# Substitutions in a nanobody directed at NifQ

NifQ, here from Pseudomonadota, delivers molybdenum for synthesis of the nitrogenase FeMo-cofactor. The site addressed by the nanobody (VHH) is largely helical, with an acidic stretch beside a patch of aromatic, aliphatic and basic side chains.

Target sequence: MRATGGEAGRETRRPGPTRESRYAYWMSHASGQANDALLAKILSSRESGGSALPPNLGLEPSEWQAMLSTHFPSAVPLTTPVPLGADELADEARVVERDDLVALLLAGRAGRCASEGWLAIIVAAACMGGDHLWQDLGLWSREDLSRLMNGNFPALAQRNDRDMKWKRFLYRQLCQAEGVYVCRSPSCEVCVDYARCFGAED

Starting nanobody sequence: EVQLVESGGGLVQPGGSLTLSCAASGFTVSGYPMAWYRQAPGKKRELVAAISFRGRTKYMDSVKGRFTISRDNAKNSVYLQMNSLRAEDTAVYYCARLEQFQPGLISWGQGTLVTVSS

The two are predicted to dock like this:
Amino acid sequence: MRATGGEAGRETRRPGPTRESRYAYWMSHASGQANDALLAKILSSRESGGSALPPNLGLEPSEWQAMLSTHFPSAVPLTTPVPLGADELADEARVVERDDLVALLLAGRAGRCASEGWLAIIVAAACMGGDHLWQDLGLWSREDLSRLMNGNFPALAQRNDRDMKWKRFLYRQLCQAEGVYVCRSPSCEVCVDYARCFGAED
Amino acid sequence: EVQLVESGGGLVQPGGSLTLSCAASGFTVSGYPMAWYRQAPGKKRELVAAISFRGRTKYMDSVKGRFTISRDNAKNSVYLQMNSLRAEDTAVYYCARLEQFQPGLISWGQGTLVTVSS
């Protein structure tokens, strides 16, 4: 099939990997584990360029292989395109923040399966993106994110009263775990951030 | 307005010590990841140390064990204690606040020059 760059109706569009076709591929290899479908959505979106996640979803090579072996035995990921030219200066510094988020998520895990550990890393990596959390994860809806959070991190997820966007909710939980700030600080920044912290995650 | 004002730079001999300070205004340092970067003449700006708002730290390899990043929430300030200074530590040092949820955005201070020379 040949890609067309152009005018509707002149040449057939080349069939390429869509997130739907990649999702079907991943699910055809699924082992029947909890979280197979959520991971398949995340993987399919990453392969289609529809997420902010790095190529390994933020997992170390051994974690990446363990996740694939557990959920999608014999599946072969597509070679993903070039790493984004994200600001490397900011990315290096954000490792400390990412690690805080992983620890928070793990503390609230259900304790049912190994994929909770991998999902904590994946969710924390997506929090480094600039969009809503479900979009940066490459999930297909905010309902997918609600299922992910409630199924894997129930003690943490039940604290979100649904007015707060997920990334800001997670940062507020970190503040409350410190017992110190910012989310109840008397500063003008708290007043300014109230509207940014709350509202439907669209 | 977000402002970051660095101080404490200067001329120091190899093996010496300096403490850099970063006074923040317009925001609370405890609510953001903070960092020190440096830029030597003709070189790219590079991360030196970072601290999360929960106190988790990261250092570039060449400064581990010699430099310490810290935060004083009461003074709304971030510090870089630099010990056992070497000539290759000569650079302009910048305090930085990382923007949450906007990757690639960094709020910079104006920088303070550190010169390590015999």
């Amino acid at each position: 099939m040949r890609a067309t760059g152009g005018e509707a109706g002149r040449e057939t569009r080349r069939p390429g990997p869509t997130r739907e076709s990649r999702y079907a591929y991943w699910m055809s290899h699924a082992s029947g584990q909890a979280n197979d479908a959520l991971l398949a959505k995340i993987l399919s979106s990453r392969e289609s360029g529809g997420s902010a996640l790095p190529p390994n979803l933020g997992l170390e090579p051994s974690e990446w292989q363990a996740m694939l072996s557990t959920h999608f035995p014999s599946a072969v990921p597509l070679t993903t395109p070039v790493p984004l030219g994200a600001d490397e200066l900011a990315d290096e510094a954000r490792v400390v923040e990412r690690d805080d988020l992983v620890a928070l998520l793990l503390a609230g895990r259900a304790g049912r399966c190994a994929s909770e550990g991998w999902l904590a890393i994946i969710v924390a990596a997506a929090c480094m993106g600039g969009d809503h959390l479900w979009q940066d994860l490459g999930l297909w809806s905010r309902e997918d994110l609600s299922r992910l959070m409630n199924g894997n991190f129930p003690a943490l997820a039940q604290r979100n009263d649904r007015d707060m966007k997920w990334k800001r909710f997670l940062y507020r939980q970190l503040c409350q775990a410190e017992g110190v700030y910012v989310c109840r600080s008397p500063s003008c920044e708290v007043c300014v951030d109230y509207a940014r912290c709350f509202g439907a995650e669209d | 307005e977000v402002q970051l004002v660095e101080s404490g730079g200067g001329l120091v001999q190899p093996g010496g010590s300096l403490t850099l300070s970063c006074a923040a205004s317009g925001f609370t340092v405890s609510g953001y990841p903070m960092a020190w970067y440096r830029q030597a003449p003709g070189k790219k700006r590079e991360l030196v140390a970072a601290i999360s708002f929960r106190g988790r730290t990261k250092y570039m390899d060449s400064v581990k064990g010699r430099f310490t990043i810290s935060r004083d929430n009461a003074k709304n300030s971030v510090y870089l204690q630099m010990n056992s200074l070497r000539a290759e530590d000569t650079a302009v040092y910048y305090c930085a606040r990382l923007e949450q949820f906007q990757p690639g955005l960094i709020s910079w201070g104006q920088g303070t020059l550190v010169t390590v020379s015999s």

All complexes are modeled, and the binding outcomes drawn from them are predictions rather than measurements. Numbering is sequential along each chain and follows no antibody scheme.

In the starting design, the framework rests against target Leu89, Glu92 and Ala93, CDR2 spans target Val96, Asp100 and Leu174, and CDR3 reaches target Arg94 and Tyr171. Each mutant is made from, and compared with, the best design so far, termed the incumbent.

## F27K and F101Q

The pairing of F27K in CDR1 with F101Q in CDR3 is computed to be favorable, and both are carried forward. Binder Phe101 lies against target Lys167, Arg168 and Tyr171, whereas glutamine keeps the Tyr171 packing and hydrogen-bonds to that residue and the Cys127 backbone. Binder position 27 goes from no stable contact to grazing target Glu189, while binder Pro103 loses target Gly130. The new hydrogen bonds may explain the gain, but neither substitution is isolated here.

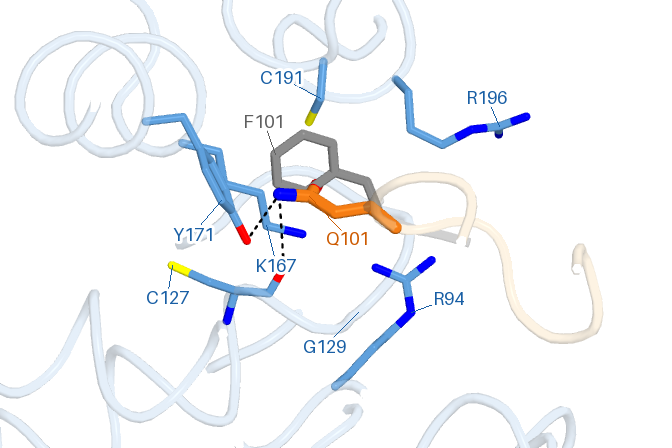
F101Q is shown with the old side chain in gray, the new one in orange, and target residues including Cys127, Lys167 and Tyr171 in blue. The close-ups each come from a single predicted structure, whose polar contacts are dashed; only those that persist from model to model count as bonds in the text.

## T28S and Q102W

Together, T28S in CDR1 and Q102W in CDR3 are computed to be strongly unfavorable, so the incumbent stands. Binder Thr28 and Gln102 only brush target Arg184 and Arg94, respectively, yet the mutant cannot be placed reliably. Tryptophan may be too bulky, although such marginal contacts do not establish a cause.

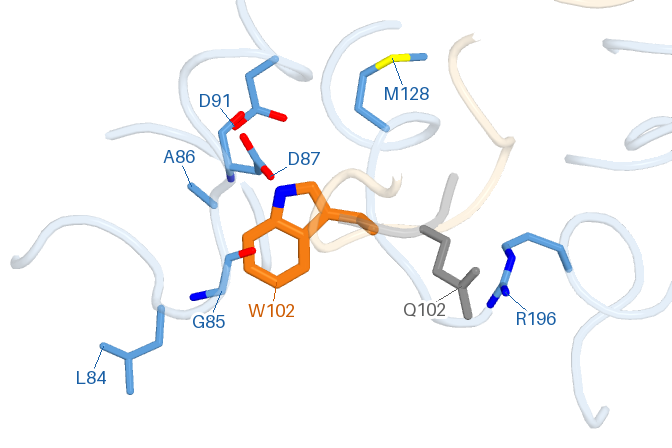
Q102W is superimposed on the incumbent's pose, near target Asp87, Asp91 and Met128.

## L98F

L98F, in CDR3, is computed to be strongly unfavorable and is discarded. Binder Leu98 fits against target Ala90 and Ala93, and with phenylalanine the model finds no dependable binding mode. Alanines let a partner approach a helix closely, which probably leaves too little room for a rigid aromatic ring.

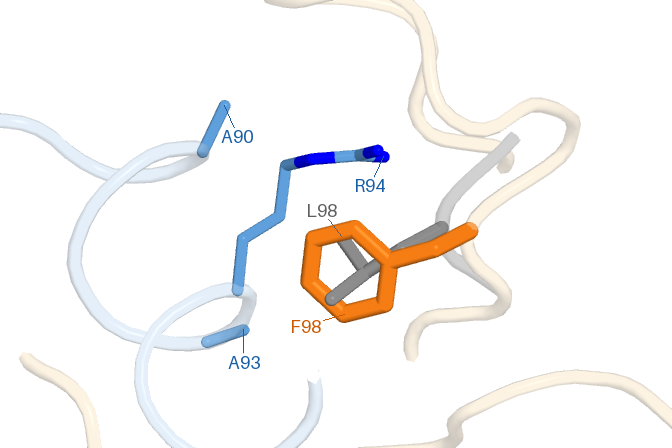
L98F is shown beside target Ala90, Ala93 and Arg94.

## P33T

The CDR1 substitution P33T is computed to be favorable and joins the incumbent. Binder Pro33 simply rests against target Glu97, whereas threonine forms a hydrogen bond to it. The benefit may come from offering the carboxylate a donor, from relieving proline's constraint on the backbone, or from both.

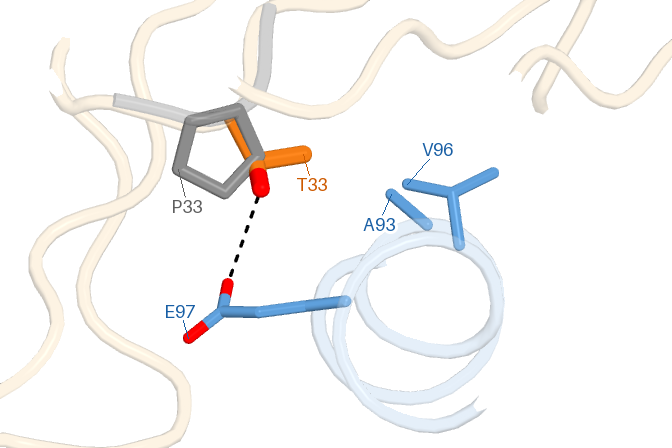
P33T appears with target Ala93, Val96 and Glu97.

## F53G and R56N

Combining F53G and R56N in CDR2 is computed to be neutral, and neither is retained. Binder Phe53 covers target Tyr171, Leu174 and Cys175, while glycine merely skims Glu178. Binder Arg56 lies along target Val96, Asp99 and Asp100 and forms a salt bridge to the last, while asparagine offers only a hydrogen bond to Asp100. The contacts do not explain why losing so much packing is tolerated.

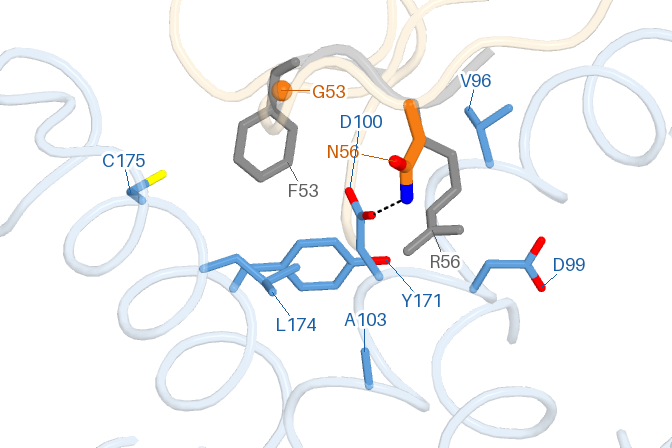
R56N and F53G are shown with target residues including Asp100, Tyr171 and Leu174.

## S52L and G104Y

A mutant carrying S52L in CDR2 and G104Y in CDR3 is computed to be strongly unfavorable and is set aside. Binder Ser52 sits against target Val96 and hydrogen-bonds to Asp100, while binder Gly104 lightly contacts target Asp87 and Ala90. With both enlarged, no credible complex emerges. Crowding at either position could be responsible, as could loss of the serine hydroxyl.

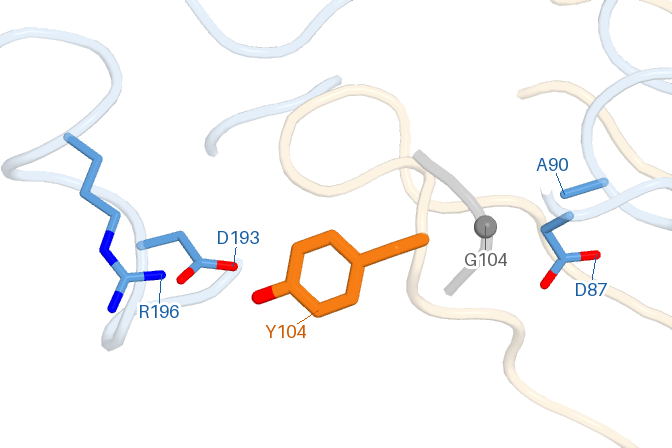
G104Y is overlaid on the incumbent's pose, near target Asp87, Ala90 and Arg196.

## T33A and R54L

T33A in CDR1 and R54L in CDR2 are computed to make little joint difference, leaving the incumbent in place. Binder Ala33 touches target Glu97 without the hydrogen bond. Binder Leu54 preserves arginine's packing against target Asp100, Leu174 and Glu178 but lacks its salt bridge to Glu178. Binder Phe53 and Leu98 also lose target Tyr171 and Ala90, respectively. Neither polar interaction appears indispensable, though the two effects cannot be separated.

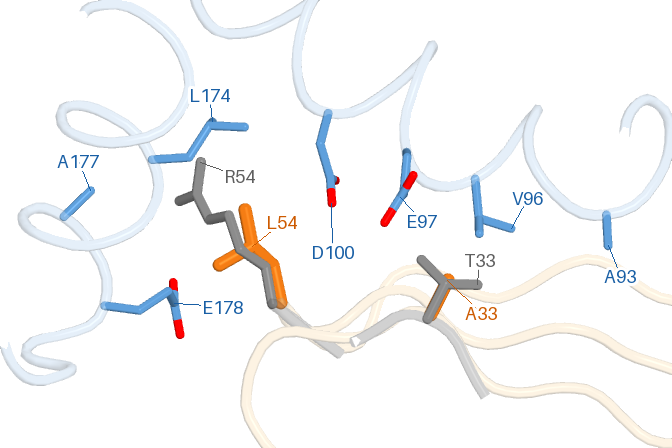
R54L and T33A appear among target Glu97, Asp100, Leu174 and Glu178.

## S52R and R54L

In CDR2, S52R with R54L is computed to be strongly unfavorable, and the pair is dropped. The incumbent's hydrogen bond from Ser52 to target Asp100 and salt bridge from Arg54 to target Glu178 give way to an uncertain arrangement. Because R54L is tolerated alongside T33A, suspicion falls on arginine at position 52, whose bulk may outweigh its complementary charge.

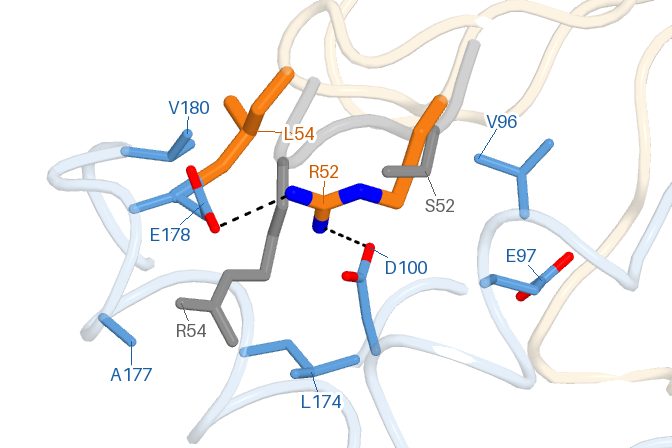
S52R and R54L are shown with target Val96, Asp100, Leu174 and Glu178.

## Y32R

The effect of Y32R in CDR1 is computed to be neutral, so tyrosine stays. Binder Tyr32 lies against target Pro186 and hydrogen-bonds to its backbone and to Glu189. Arginine instead forms a salt bridge with target Asp193, the nanobody shifts, and binder Pro103 leaves target Gly129. One set of interactions seems to compensate for the other.

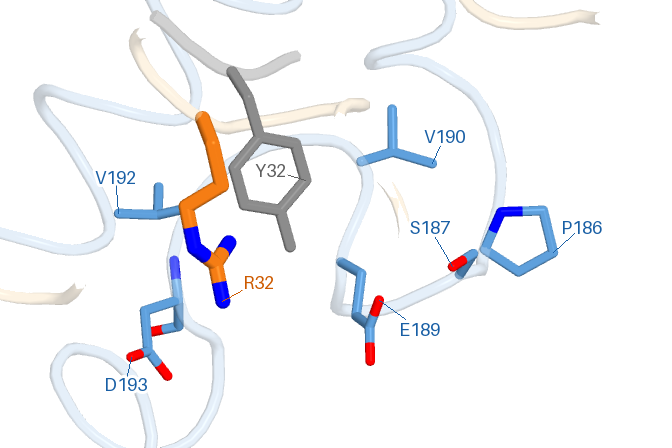
Y32R is drawn near target Pro186, Glu189 and Asp193.

## S52D and Q100D

Introducing S52D in CDR2 and Q100D in CDR3 is computed to be strongly unfavorable, and the incumbent is kept. The mutant has no well-defined placement. Binder Ser52 normally hydrogen-bonds to target Asp100, and binder Gln100 lightly touches a group including target Glu97. Either new carboxylate could therefore be repelled by the acidic helix.

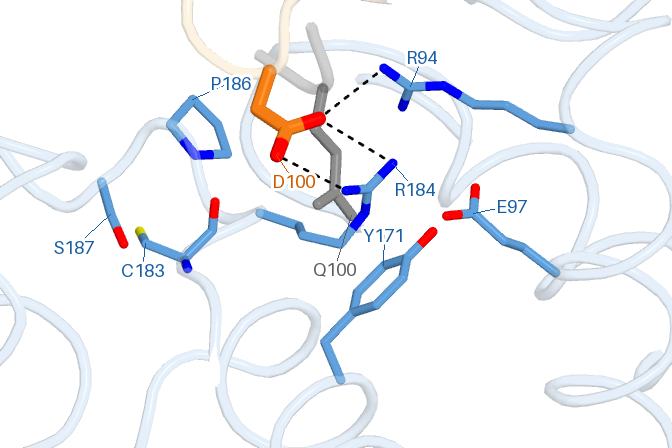
Q100D is shown with target Arg94, Glu97, Tyr171 and Ser187.

## S52K

On its own, S52K is computed to be strongly unfavorable and is not adopted. Serine's contacts with target Val96 and Asp100 are replaced by no trustworthy pose, even though lysine complements the local charge. Since mutants with leucine, arginine and aspartate here fare similarly, this CDR2 position probably requires a small side chain.

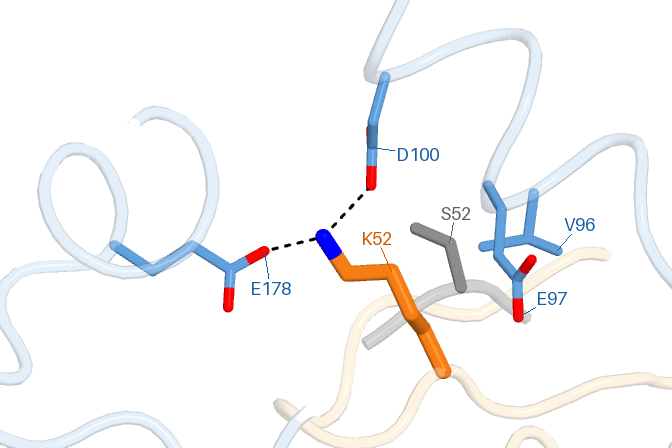
S52K appears beside target Val96, Glu97, Asp100 and Glu178.

## F53I

F53I is computed to be favorable, and this CDR2 mutant becomes the incumbent. Isoleucine retains phenylalanine's packing against target Tyr171, Leu174 and Cys175, and the backbones of binder Ile53 and Arg54 now hydrogen-bond to target Asp100. Binder Ala50 and Arg56 lose contact with target Val96. The smaller, branched side chain may let the loop settle around the carboxylate while still covering the hydrophobic patch.

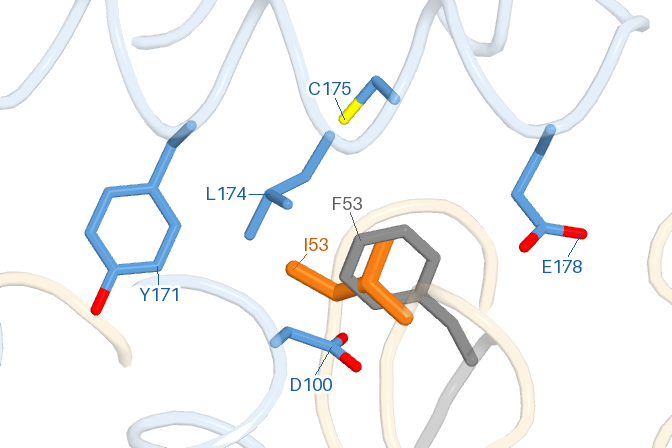
F53I is shown with target Asp100, Tyr171, Leu174 and Cys175.

## Y32N and R97E

Little net change is computed for Y32N in CDR1 with R97E in CDR3, and neither is carried forward. In the present incumbent and the mutant alike, both positions lack a persistent target contact, which may explain why even a charge reversal is tolerated. The nanobody does move: its Arg56 trades packing against target Asp100 for Val96, and its Glu99 loses a backbone hydrogen bond to target Arg94.

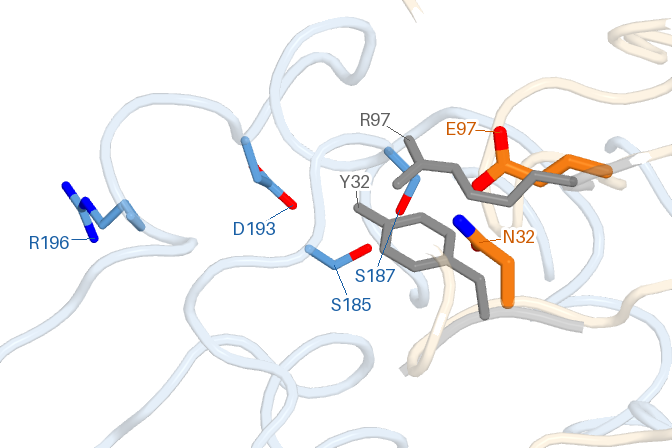
Y32N and R97E are drawn with target Ser185, Ser187, Asp193 and Arg196.

## R56V and Q101W

The combination of R56V in CDR2 and Q101W in CDR3 is computed to be unfavorable and is rejected. Binder Val56 contacts target Val96 but gives up arginine's packing against Asp99 and Asp100, along with the salt bridge. Binder Gln101, by now only grazing target Gly130, becomes a tryptophan lying against Lys167, Arg168 and Tyr171. Binder Ala50 regains target Val96, while binder Leu98 loses target Ala90. The missing polar partner for Asp100 is a plausible cause, but a cost from tryptophan cannot be excluded.

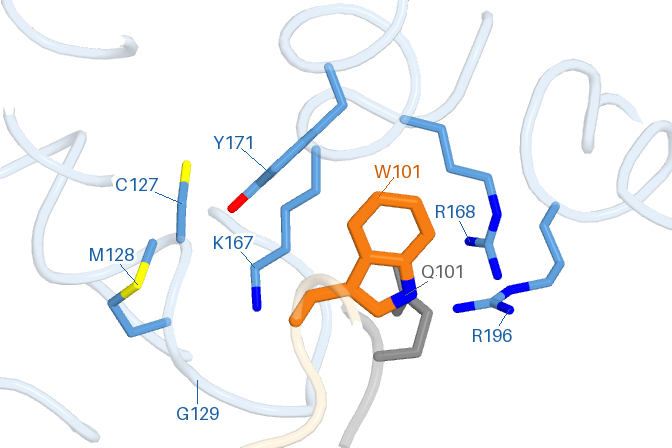
Q101W appears with target Lys167, Arg168 and Tyr171.

## K27F

Restoring the original CDR1 residue through K27F is computed to be neutral, so lysine remains. Binder Lys27 has no stable contact here, and phenylalanine only brushes target Arg184. Elsewhere, binder Arg56 gains target Val96 and binder Leu98 loses target Ala90. Position 27 appears to contribute little in this background.

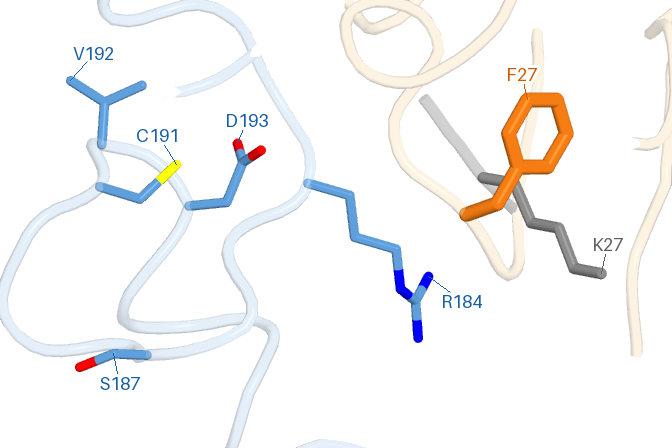
K27F is shown near target Arg184, Ser187 and Asp193.

## Q101F and L105K

Within CDR3, Q101F and L105K together are computed to be favorable, and both are retained. Binder Phe101 replaces glutamine's slight contact with target Gly130 by packing against Lys167, Arg168 and Tyr171, whose aliphatic stems and ring suit an aromatic partner. Binder Lys105 just reaches target Arg94, whereas leucine has no lasting contact. The contacts point toward phenylalanine, but its removal is part of an earlier favorable pair, so the credit remains unassigned.

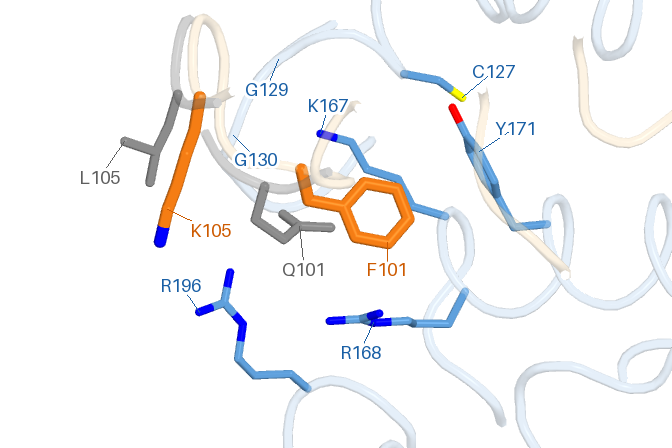
Q101F and L105K are shown with target Gly130, Lys167, Arg168 and Tyr171.

## T57I

T57I, in CDR2, is computed to have no appreciable effect, and the incumbent is unchanged. Threonine and isoleucine both make only glancing contact with target Val96, so the added hydrophobicity probably has little surface to act on.

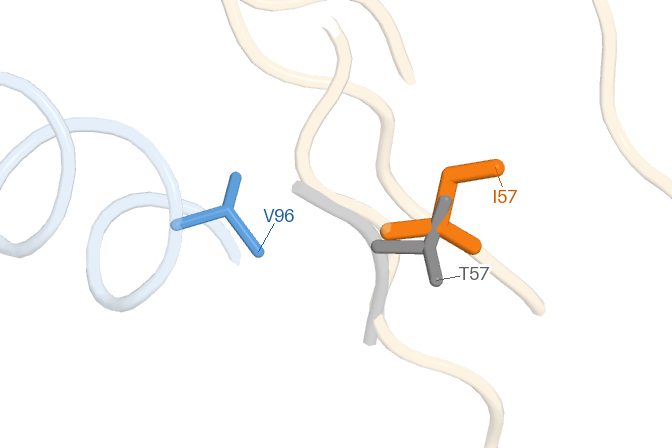
T57I is drawn beside target Val96.

## The highest-ranked design and the preferences of the site

Best design overall: EVQLVESGGGLVQPGGSLTLSCAASGKTVSGYTMAWYRQAPGKKRELVAAISIRGRTKYMDSVKGRFTISRDNAKNSVYLQMNSLRAEDTAVYYCARLEQFQPGKISWGQGTLVTVSS

This design differs from the start by F27K, P33T, F53I and L105K, with position 101 returned to phenylalanine. It is computed to be far more favorable than the start, and its interface is predicted with confidence.

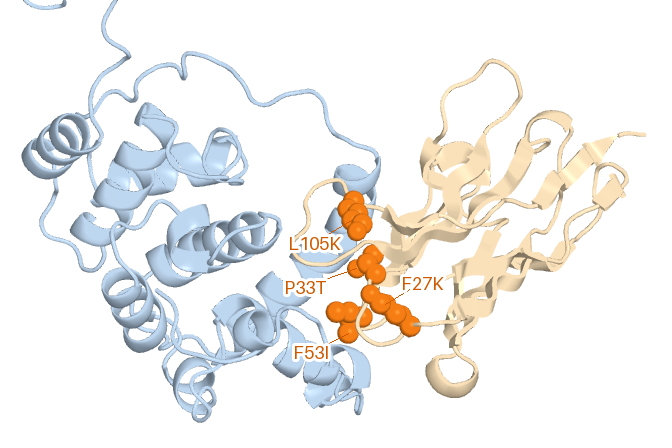
The final complex shows the target in pale blue and the binder in pale orange, with side chains that differ from the start as orange spheres.

The predictions favor a binder whose CDR2 surrounds target Asp100 with hydrogen-bond donors: a small serine at 52, the backbone at 53 and 54, and a polar side chain such as arginine at 56. Isoleucine is preferred to phenylalanine at binder position 53, against target Tyr171, Leu174 and Cys175, and threonine to proline at 33, facing target Glu97. Binder Arg54 pairs with target Glu178, although that salt bridge appears replaceable.

In CDR3, the favored arrangement places Leu98 against target Ala93 and Arg94, and Phe101, accompanied by Lys105, against the target's Tyr171 patch. Binder Tyr37, Ile106 and Trp108 cover target Leu89, though their importance is untested.

The predictions argue most clearly against enlarging binder Ser52 or placing phenylalanine at 98. With less certainty, because the evidence comes from paired substitutions, they also discourage aspartate at 52 or 100, large aromatics at 102 or 104, and valine at 56 combined with tryptophan at 101.